Mutations in a minibinder against a gammaproteobacterial aspartyl protease

The target is an aspartyl protease from Gammaproteobacteria.

Target sequence: MSLSALHYPCLALGLTLVSPSVLAGDFNVTVPMHDKGLATYYVHAQVADLGASEFMVDTGSGYLTINEQTLFALQERKQAQYVKELRAILANGTELIIPVYAINQLRIGNCTIRNVEAAVFPARTRQILGLSALNKAAPFTFSVDPPELVLSNCVQTADAPVAQPVLAEASATEPAVPSTSTGAAPLRP

Starting binder sequence: PRELTEEDRKELMEIIEDFMRQMRMVLMVAAANGGRDLEETIERARPVTENFLRRLRKFLREVQ

The two are predicted to dock like this:
């Protein structure tokens, strides 16, 4: 009989501590990565409400990197705002001025992050999931075995009619849009 | 077409500034190549110009 009175206050405190803050703040999302050899790992991500596409995960890159085609689609939707410019030095020593845009939303698996700074490179440039995105999901884990990316501080989209997993927009993957123009690679200069 | 509001002028300036930034990148790459591949420069400029014109047409429809 003496146990009931003391246990109730402790149970009430425990329940109070658990219900709102713990459930909301501790959500992690595990995203499988596709190993394409040579230590390159890819995930599928959806920029805004565009179709999903493939991004190389690169913790050595300071920025999410998107191509001009992605930027143009975002601008049509008013979902990108210019922020600043970066100076990049190409392999041949040429300086480029690279614009950075804040994009409204990026979804990686079931992880949604907002207001991500993206560096915009010429068309057909590989898109890269860099630190400007990954830091918004920090702490994050890049695991090689198993190959997966674990992300934190996500907003879960339980019932969103999310862009299809990849196949529709990345159907370019199957037909592998040879949008590679001249093959010489856009960064040749 | 009536007078542009302040918000309309801001949107128009954004469209123009975005175009200038994107075209500058095309031209800087062309200059770094010494102009050796003008056809590639045209191919890179085309989508930039088309995006600009599309945004400008949409803007005109919205202010009428």
């Amino acid at each position: 009989m003496s146990l009931s009175a003391l246990h109730y206050p402790c149970l009430a405190l425990g329940l109070t501590l658990v219900s709102p803050s713990v459930l909301a703040g501790d959500f992690n999302v595990t995203v499988p990565m596709h190993d394409k050899g040579l230590a390159t790992y890819y995930v599928h991500a959806q920029v805004a409400d565009l179709g999903a596409s493939e991004f190389m995960v690169d913790t050595g890159s300071g920025y999410l990197t998107i191509n001009e085609q992605t930027l143009f689609a975002l601008q049509e939707r008013k979902q990108a705002q210019y922020v600043k410019e970066l100076r990049a030095i190409l392999a041949n020593g040429t300086e480029l001025i690279i614009p950075v845009y804040a994009i409204n939303q990026l979804r990686i698996g079931n992880c949604t992050i907002r207001n991500v700074e993206a560096a915009v490179f010429p068309a057909r440039t590989r898109q890269i999931l860099g630190l400007s995105a990954l830091n918004k999901a920090a702490p994050f884990t890049f695991s090689v075995d198993p190959p997966e990316l674990v992300l934190s501080n996500c907003v879960q989209t339980a019932d969103a009619p999310v862009a299809q997993p990849v196949l529709a927009e990345a159907s370019a993957t199957e037909p592998a849009v040879p949008s590679t123009s001249t093959g010489a690679a856009p960064l040749r200069p | 077409p009536r007078e542009l509001t302040e918000e309309d002028r801001k949107e128009l300036m954004e469209i123009i500034e975005d175009f200038m930034r994107q075209m500058r990148m095309v031209l800087m790459v062309a200059a770094a190549n010494g102009g050796r591949d003008l056809e590639e420069t045209i191919e890179r400029a085309r989508p930039v110009t088309e995006n600009f014109l599309r945004r400008l047409r949409k803007f005109l429809r919205e202010v009428q």

Nothing here is measured in a laboratory: the structures are computed, and each effect is judged from the predicted interface.

The first candidate changes the starting binder's Arg21 to Ala and Asn33 to Trp. Given these mutations, the model expects greatly diminished binding. Both sit in helix 1, where Arg21 rests against the target's Tyr82 and Asn33 has no consistent partner. The candidate cannot be placed reliably. Shortening Arg21 or adding a bulky ring could each be responsible, and the starting design remains the baseline.

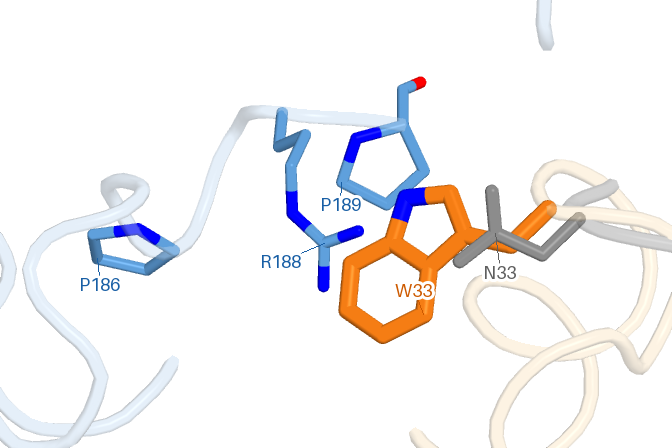
Asn33 to Trp, overlaid on the earlier pose with target Pro186, Arg188 and Pro189, showing the old side chain in gray, the new in orange and target residues in blue. In every panel, a dashed line is a polar contact in that particular model; a bond that most other predictions lack is treated as absent in the text.

Due to Gln22 to Asn and Met25 to Phe, both in helix 1, the predicted interaction is reinforced. The shorter Asn22 still lies against target Phe72 and hydrogen-bonds to Gln75. Met25 touches target Ile98, Pro99 and Pro122, while Phe25 also reaches Glu68, Val120 and Phe121. The pose shifts: binder Pro47 meets Phe72 and Arg55 meets Glu76, while binder Asp18 loses its hydrogen bond to Gln75 and all contact with Tyr101. An aromatic ring plausibly fills the largely hydrophobic patch better, though neither mutation is tested alone. Both enter the baseline.

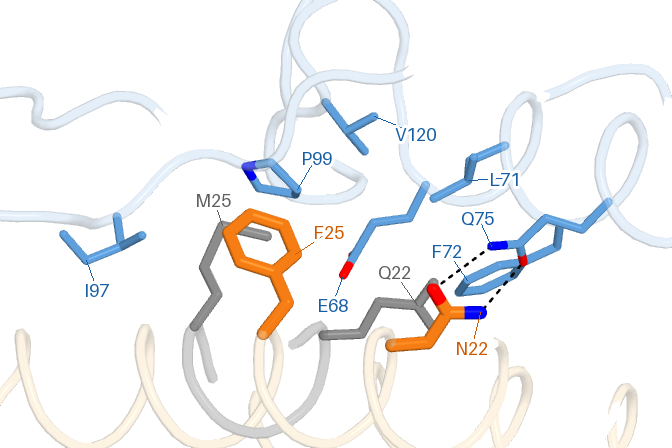
Met25 to Phe and Gln22 to Asn, with target Glu68, Leu71, Phe72, Gln75, Ile97, Pro99 and Val120.

Were the binder to take on Phe25 to Leu and Met28 to Ala, the predicted result would be a loss of binding. Leu25 keeps only target Glu68 and Pro122. Met28 lies against the strand residue Ile97, whereas Ala28 merely grazes Leu96. New contacts elsewhere, including a hydrogen bond from binder Asp18 to target Tyr101, evidently do not compensate. Reduced hydrophobic burial is the likely cause, at either position or both. The baseline stands.

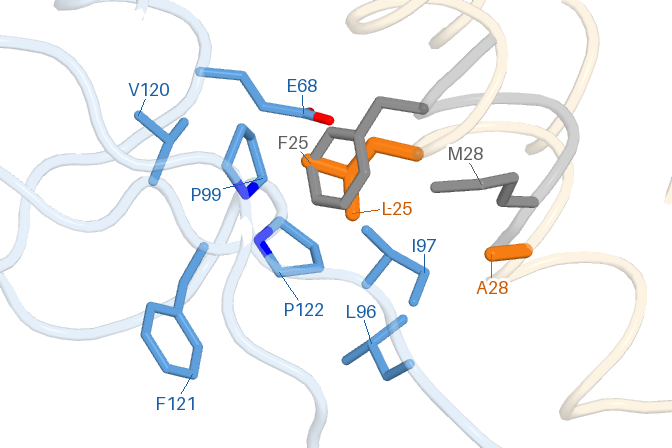
Phe25 to Leu and Met28 to Ala, with target Glu68, Leu96, Ile97, Pro99, Val120, Phe121 and Pro122.

Swapping Asp18 to Glu and Arg24 to Ser in helix 1 is predicted to leave a much weaker binder. In the baseline, Asp18 sits against target Gln75 and Arg24 forms a salt bridge with Glu85. Serine cannot make that bridge, and glutamate extends the charge at position 18 farther out. With no dependable pose, these effects cannot be separated. Neither mutation is kept.

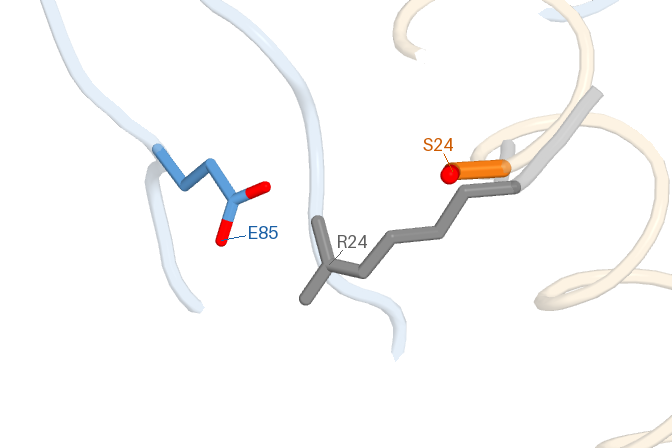
Arg24 to Ser, overlaid on the earlier pose beside target Glu85.

Given Glu11 to Leu alone, the model expects sharply diminished binding. Glu11, early in helix 1, lies along the target's loop residue Lys78 and forms a salt bridge with it. Leu11 hardly reaches the lysine, and binder Phe25 also loses contact with target Ile98. The charge pair appears to secure this end of the helix in a way that a hydrophobic side chain cannot. Glu11 stays.

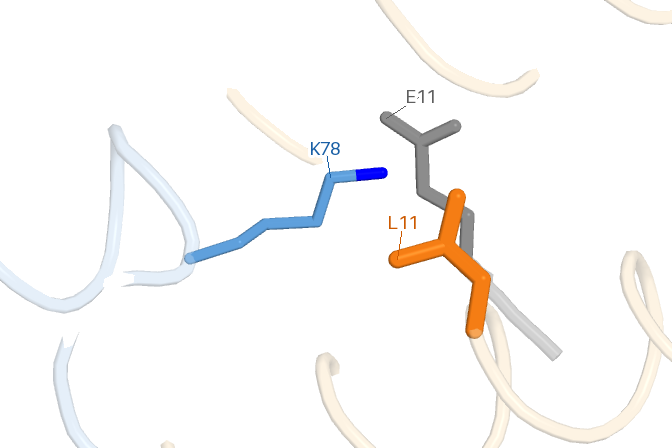
Glu11 to Leu beside target Lys78.

Due to Arg55 to Tyr in helix 2, the modelled interaction is severely undermined. Arg55 rests on the target's helical Glu76, and its replacement leaves no credible pose. A flexible, positive side chain probably suits this polar, acidic spot better than a rigid, neutral ring. Arg55 is retained.

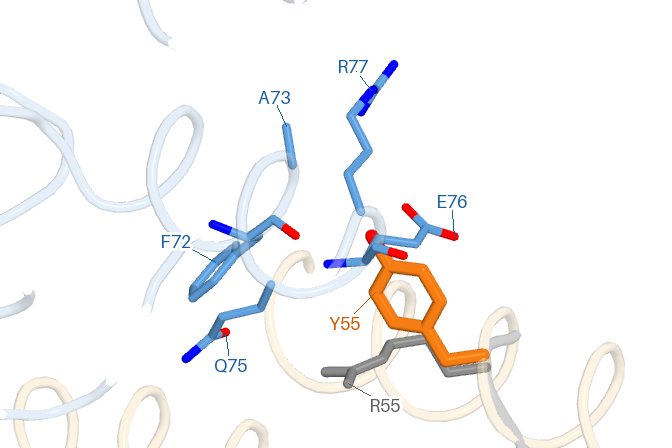
Arg55 to Tyr, overlaid on the earlier pose with target Phe72, Ala73, Gln75, Glu76 and Arg77.

Were the binder to take on Asn22 to Asp and Arg44 to Lys, a large loss of binding would be expected. Asn22 contacts target Phe72 and Gln75, while Arg44, in helix 2, forms a salt bridge with Glu68. The candidate's position is unresolved. Aspartate removes a hydrogen-bond donor and puts a charge beside an aromatic ring, and lysine keeps arginine's charge without its reach or broad bonding group. Either could matter, and both are dropped.

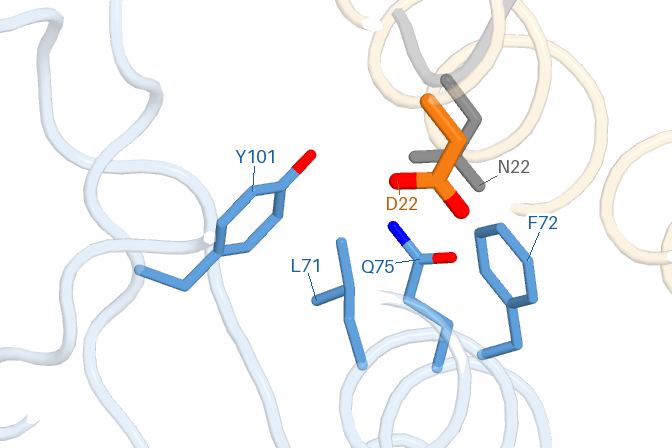
Asn22 to Asp, overlaid on the earlier pose with target Leu71, Phe72, Gln75 and Tyr101.

Swapping Asp18 to Arg and Asp37 to Ser leaves a far weaker binder in the prediction, with no reliable pose. Asp37 lies in the binder's loop and has no lasting target contact, while Asp18 adjoins target Gln75. The long, oppositely charged arginine is the more obvious suspect, although an effect on the loop cannot be excluded. The baseline is unchanged.

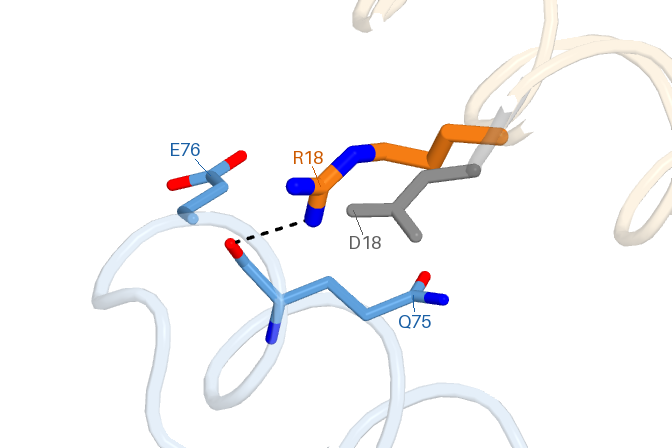
Asp18 to Arg with target Gln75 and Glu76.

Given Asp18 to Ile and Ala32 to Lys, the model expects much poorer binding and cannot settle on a pose. Ala32, late in helix 1, only brushes target Thr94, Glu95 and Leu96, and lysine may fit poorly there. Isoleucine puts a branched, nonpolar group beside target Gln75. The recurring losses suggest that position 18 prefers a short, polar side chain, but each comes with a second mutation. This pair is discarded.

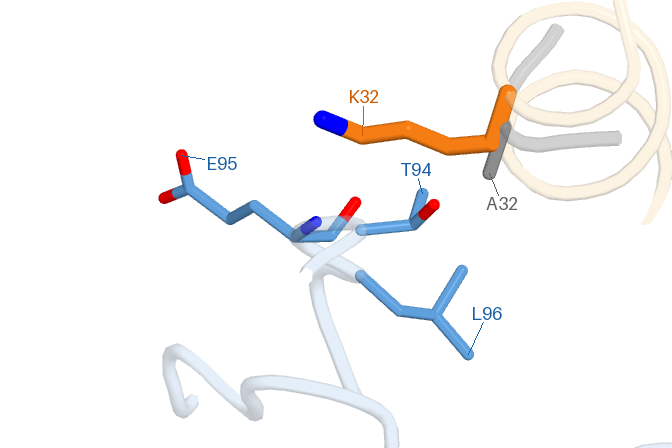
Ala32 to Lys, overlaid on the earlier pose with target Thr94, Glu95 and Leu96.

Due to Asn51 to Leu in helix 2, the predicted interaction is strengthened. Asn51 makes only glancing contact with target Phe72, whereas Leu51 packs against both Phe72 and Glu76. Leucine probably covers the aromatic ring and the nonpolar stem of the glutamate better than a polar amide does. The gain belongs to this single mutation, which joins the baseline.

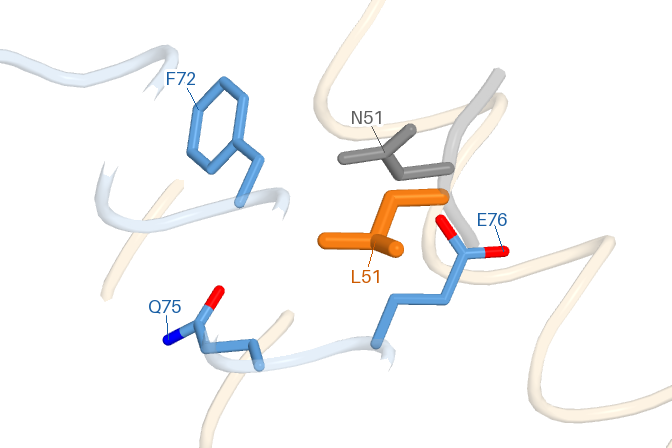
Asn51 to Leu with target Phe72, Gln75 and Glu76.

Were the binder to take on Arg24 to Lys and Gly35 to Tyr, predicted binding would be about the same. Lys24 preserves the salt bridge to target Glu85, and loop position 35 stays clear of the target with either residue. Binder Val29 loses contact with target Leu96 at no evident cost. Neither mutation is adopted.

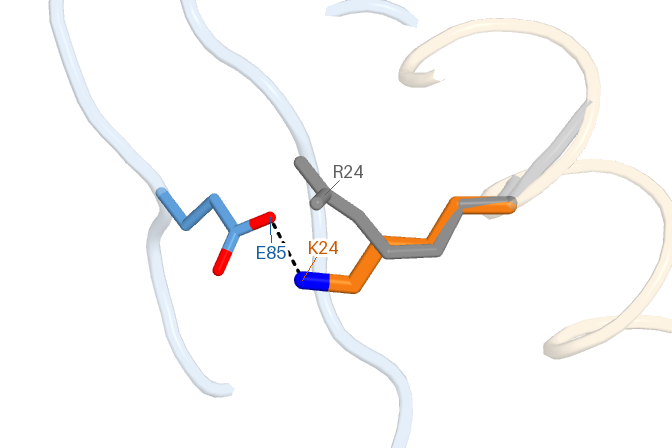
Arg24 to Lys beside target Glu85, with the old binder overlaid on the new pose.

Swapping Asn22 to Leu and Leu51 back to Asn is expected to leave a far weaker binder. Leu22 contacts target Leu71, giving up Phe72 and the hydrogen bond to Gln75, although Asn51 now engages both. Binder Asp18 regains hydrogen bonds to Gln75 and Tyr101, but the salt bridge from Arg44 to target Glu68 disappears. The loss is larger than the earlier gain from Leu51, suggesting that the amide at position 22 also matters. The baseline keeps Asn22 and Leu51.

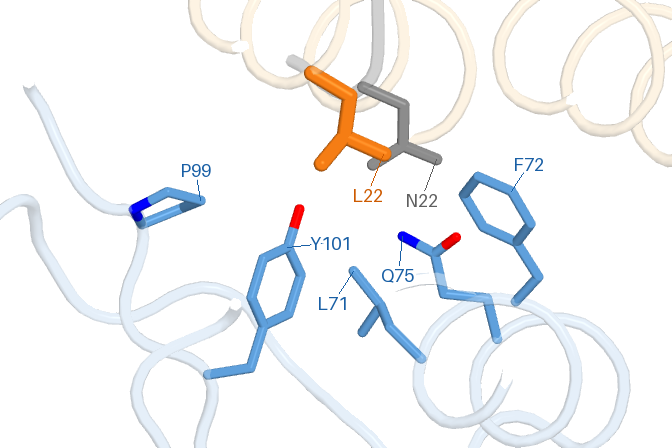
Asn22 to Leu with target Leu71, Phe72, Gln75, Pro99 and Tyr101.

Given Arg24 to Lys alone, the model expects essentially unaltered binding. The salt bridge to target Glu85 again survives, so either positive side chain appears able to reach this strand residue. Arg24 remains in the baseline.

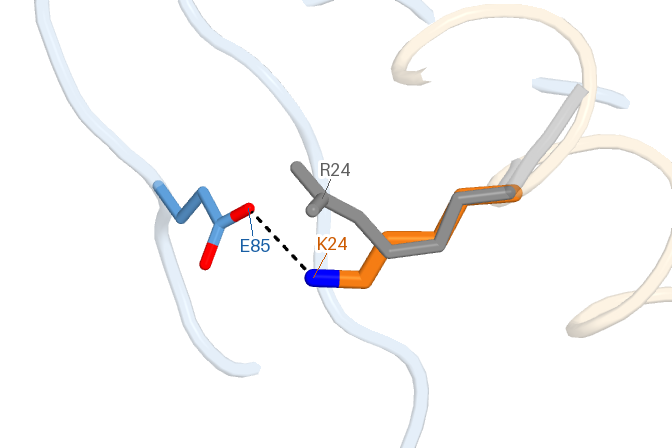
Arg24 to Lys beside target Glu85.

With Val29 to Ile and Ala32 to Ile, the modelled interaction is largely undisturbed. Ile29 keeps target Pro122 but loses Leu96, while Ile32 turns a marginal contact with Thr94 into closer packing. Binder Glu11 stops packing against target Lys78 but keeps its salt bridge. These changes may offset one another, and the extra bulk late in helix 1 is not carried forward.

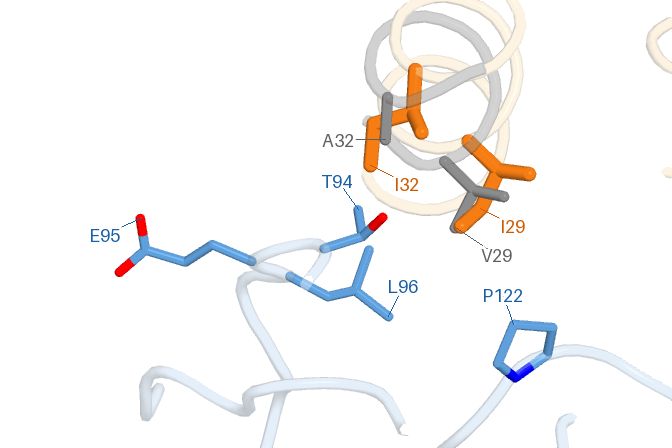
Val29 to Ile and Ala32 to Ile, with target Thr94, Glu95, Leu96 and Pro122.

Were the binder to take on Arg24 to Ile and Met28 to Glu, the prediction would be little change in binding. Ile24 loses the salt bridge to target Glu85 and finds no other partner. Glu28 still lies against Ile97, presumably through its nonpolar stem, but lacks methionine's contact with Leu96. The bridge thus looks dispensable, which points to Asp18 to Glu as the likelier cause of the earlier loss with Ser24. The baseline holds.

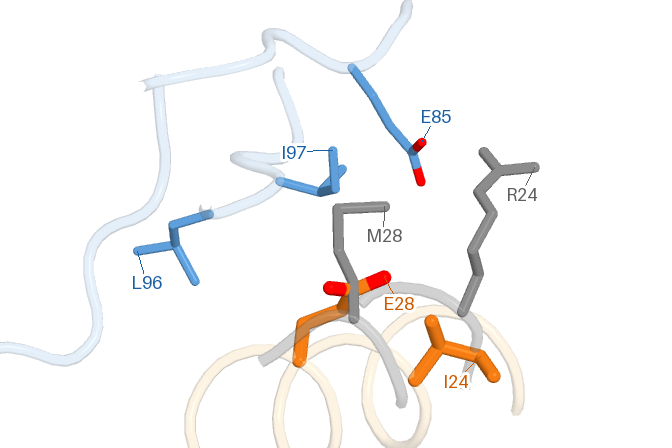
Met28 to Glu and Arg24 to Ile, with target Glu85, Leu96 and Ile97.

Swapping Leu51 to Tyr and Arg54 to Glu in helix 2 is predicted to leave a much weaker binder, without a trustworthy pose. In the baseline, Leu51 covers target Phe72 and Glu76, and Arg54 forms a salt bridge with Glu76. Tyrosine may crowd the target helix, and glutamate would replace attraction with repulsion. Their shares are unknown, and both are set aside.

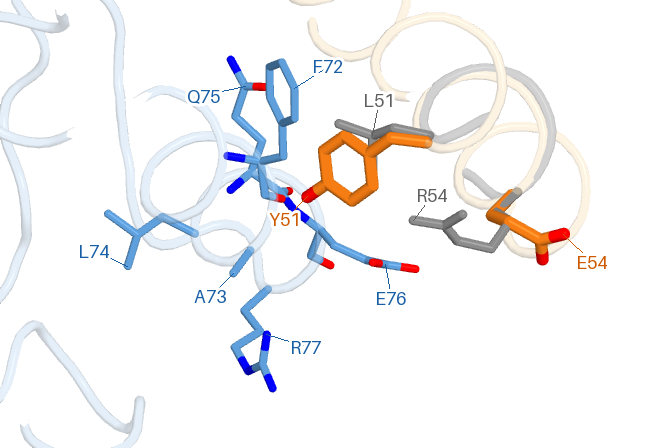
Leu51 to Tyr and Arg54 to Glu, overlaid on the earlier pose with target Phe72 through Arg77.

Given Arg21 to Met, the model expects diminished binding. Both side chains rest on target Tyr82, so the contacts do not explain the decline. Arginine's charge may interact favorably with the ring or the nearby Glu85, an inference consistent with the earlier candidate carrying Ala21. Arg21 stays.

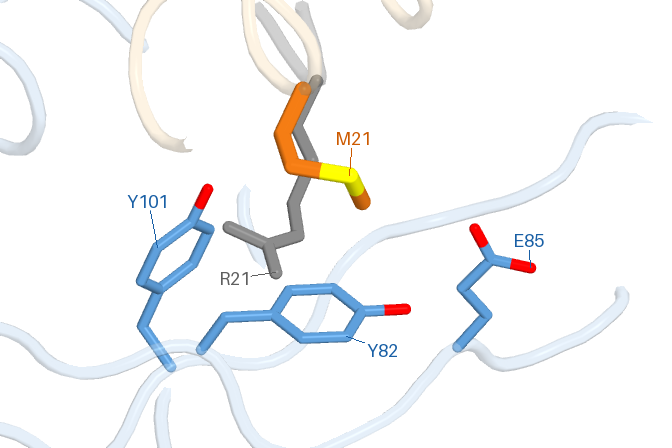
Arg21 to Met with target Tyr82, Glu85 and Tyr101.

Due to Arg44 to Val, the predicted interaction is heavily undermined, and no convincing pose emerges. Short, neutral valine cannot reproduce the salt bridge to target Glu68. Together with the earlier candidate carrying Lys44, this suggests that arginine's reach may matter as well as its charge, though only valine is tested alone. The baseline keeps Arg44.

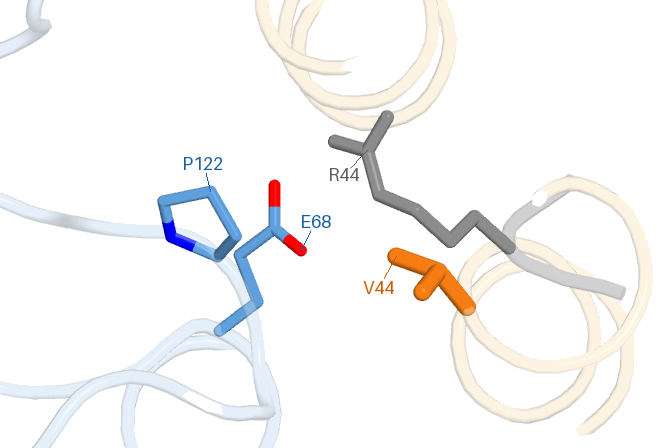
Arg44 to Val with target Glu68 and Pro122.

The best design overall carries Gln22 to Asn, Met25 to Phe and Asn51 to Leu. It is predicted to bind far better than the starting design, and its interface is modelled with confidence.

Final binder sequence: PRELTEEDRKELMEIIEDFMRNMRFVLMVAAANGGRDLEETIERARPVTELFLRRLRKFLREVQ

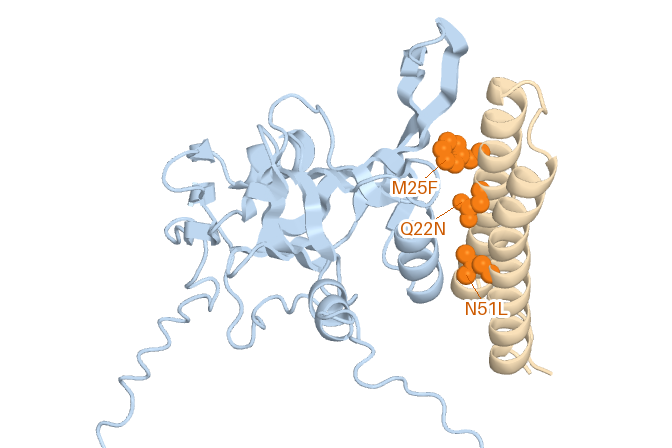
The final complex, with the target in pale blue, the binder in pale orange and side chains that differ from the start as orange spheres.

Against this target, the predictions favor a hydrophobic center bordered by specific polar contacts. Binder position 25 appears to want a large aromatic side chain against target Pro99, Val120, Phe121 and Pro122, although that evidence comes from paired mutations. Target Phe72 is covered by binder Asn22, Pro47, Val48 and Leu51. Leucine is favored over asparagine at position 51, while position 22 seems to need a neutral amide that can hydrogen-bond to target Gln75.

Around this center, the predictions favor binder Glu11 opposite target Lys78, Arg44 opposite Glu68, Arg21 on Tyr82, and Arg55 beside Gln75 and Glu76. Replacing any of these alone with the uncharged residue tried weakens predicted binding. Binder Asp18 and Arg54 are also best kept, on less direct evidence. Positions 24, 28, 29, 32 and 35 tolerate some substitutions, without predicted gain. The changes to avoid are shrinking Phe25, removing the amide at position 22, placing tyrosine at position 55 or possibly 51, and breaking the charge pairs with target Lys78 and Glu68.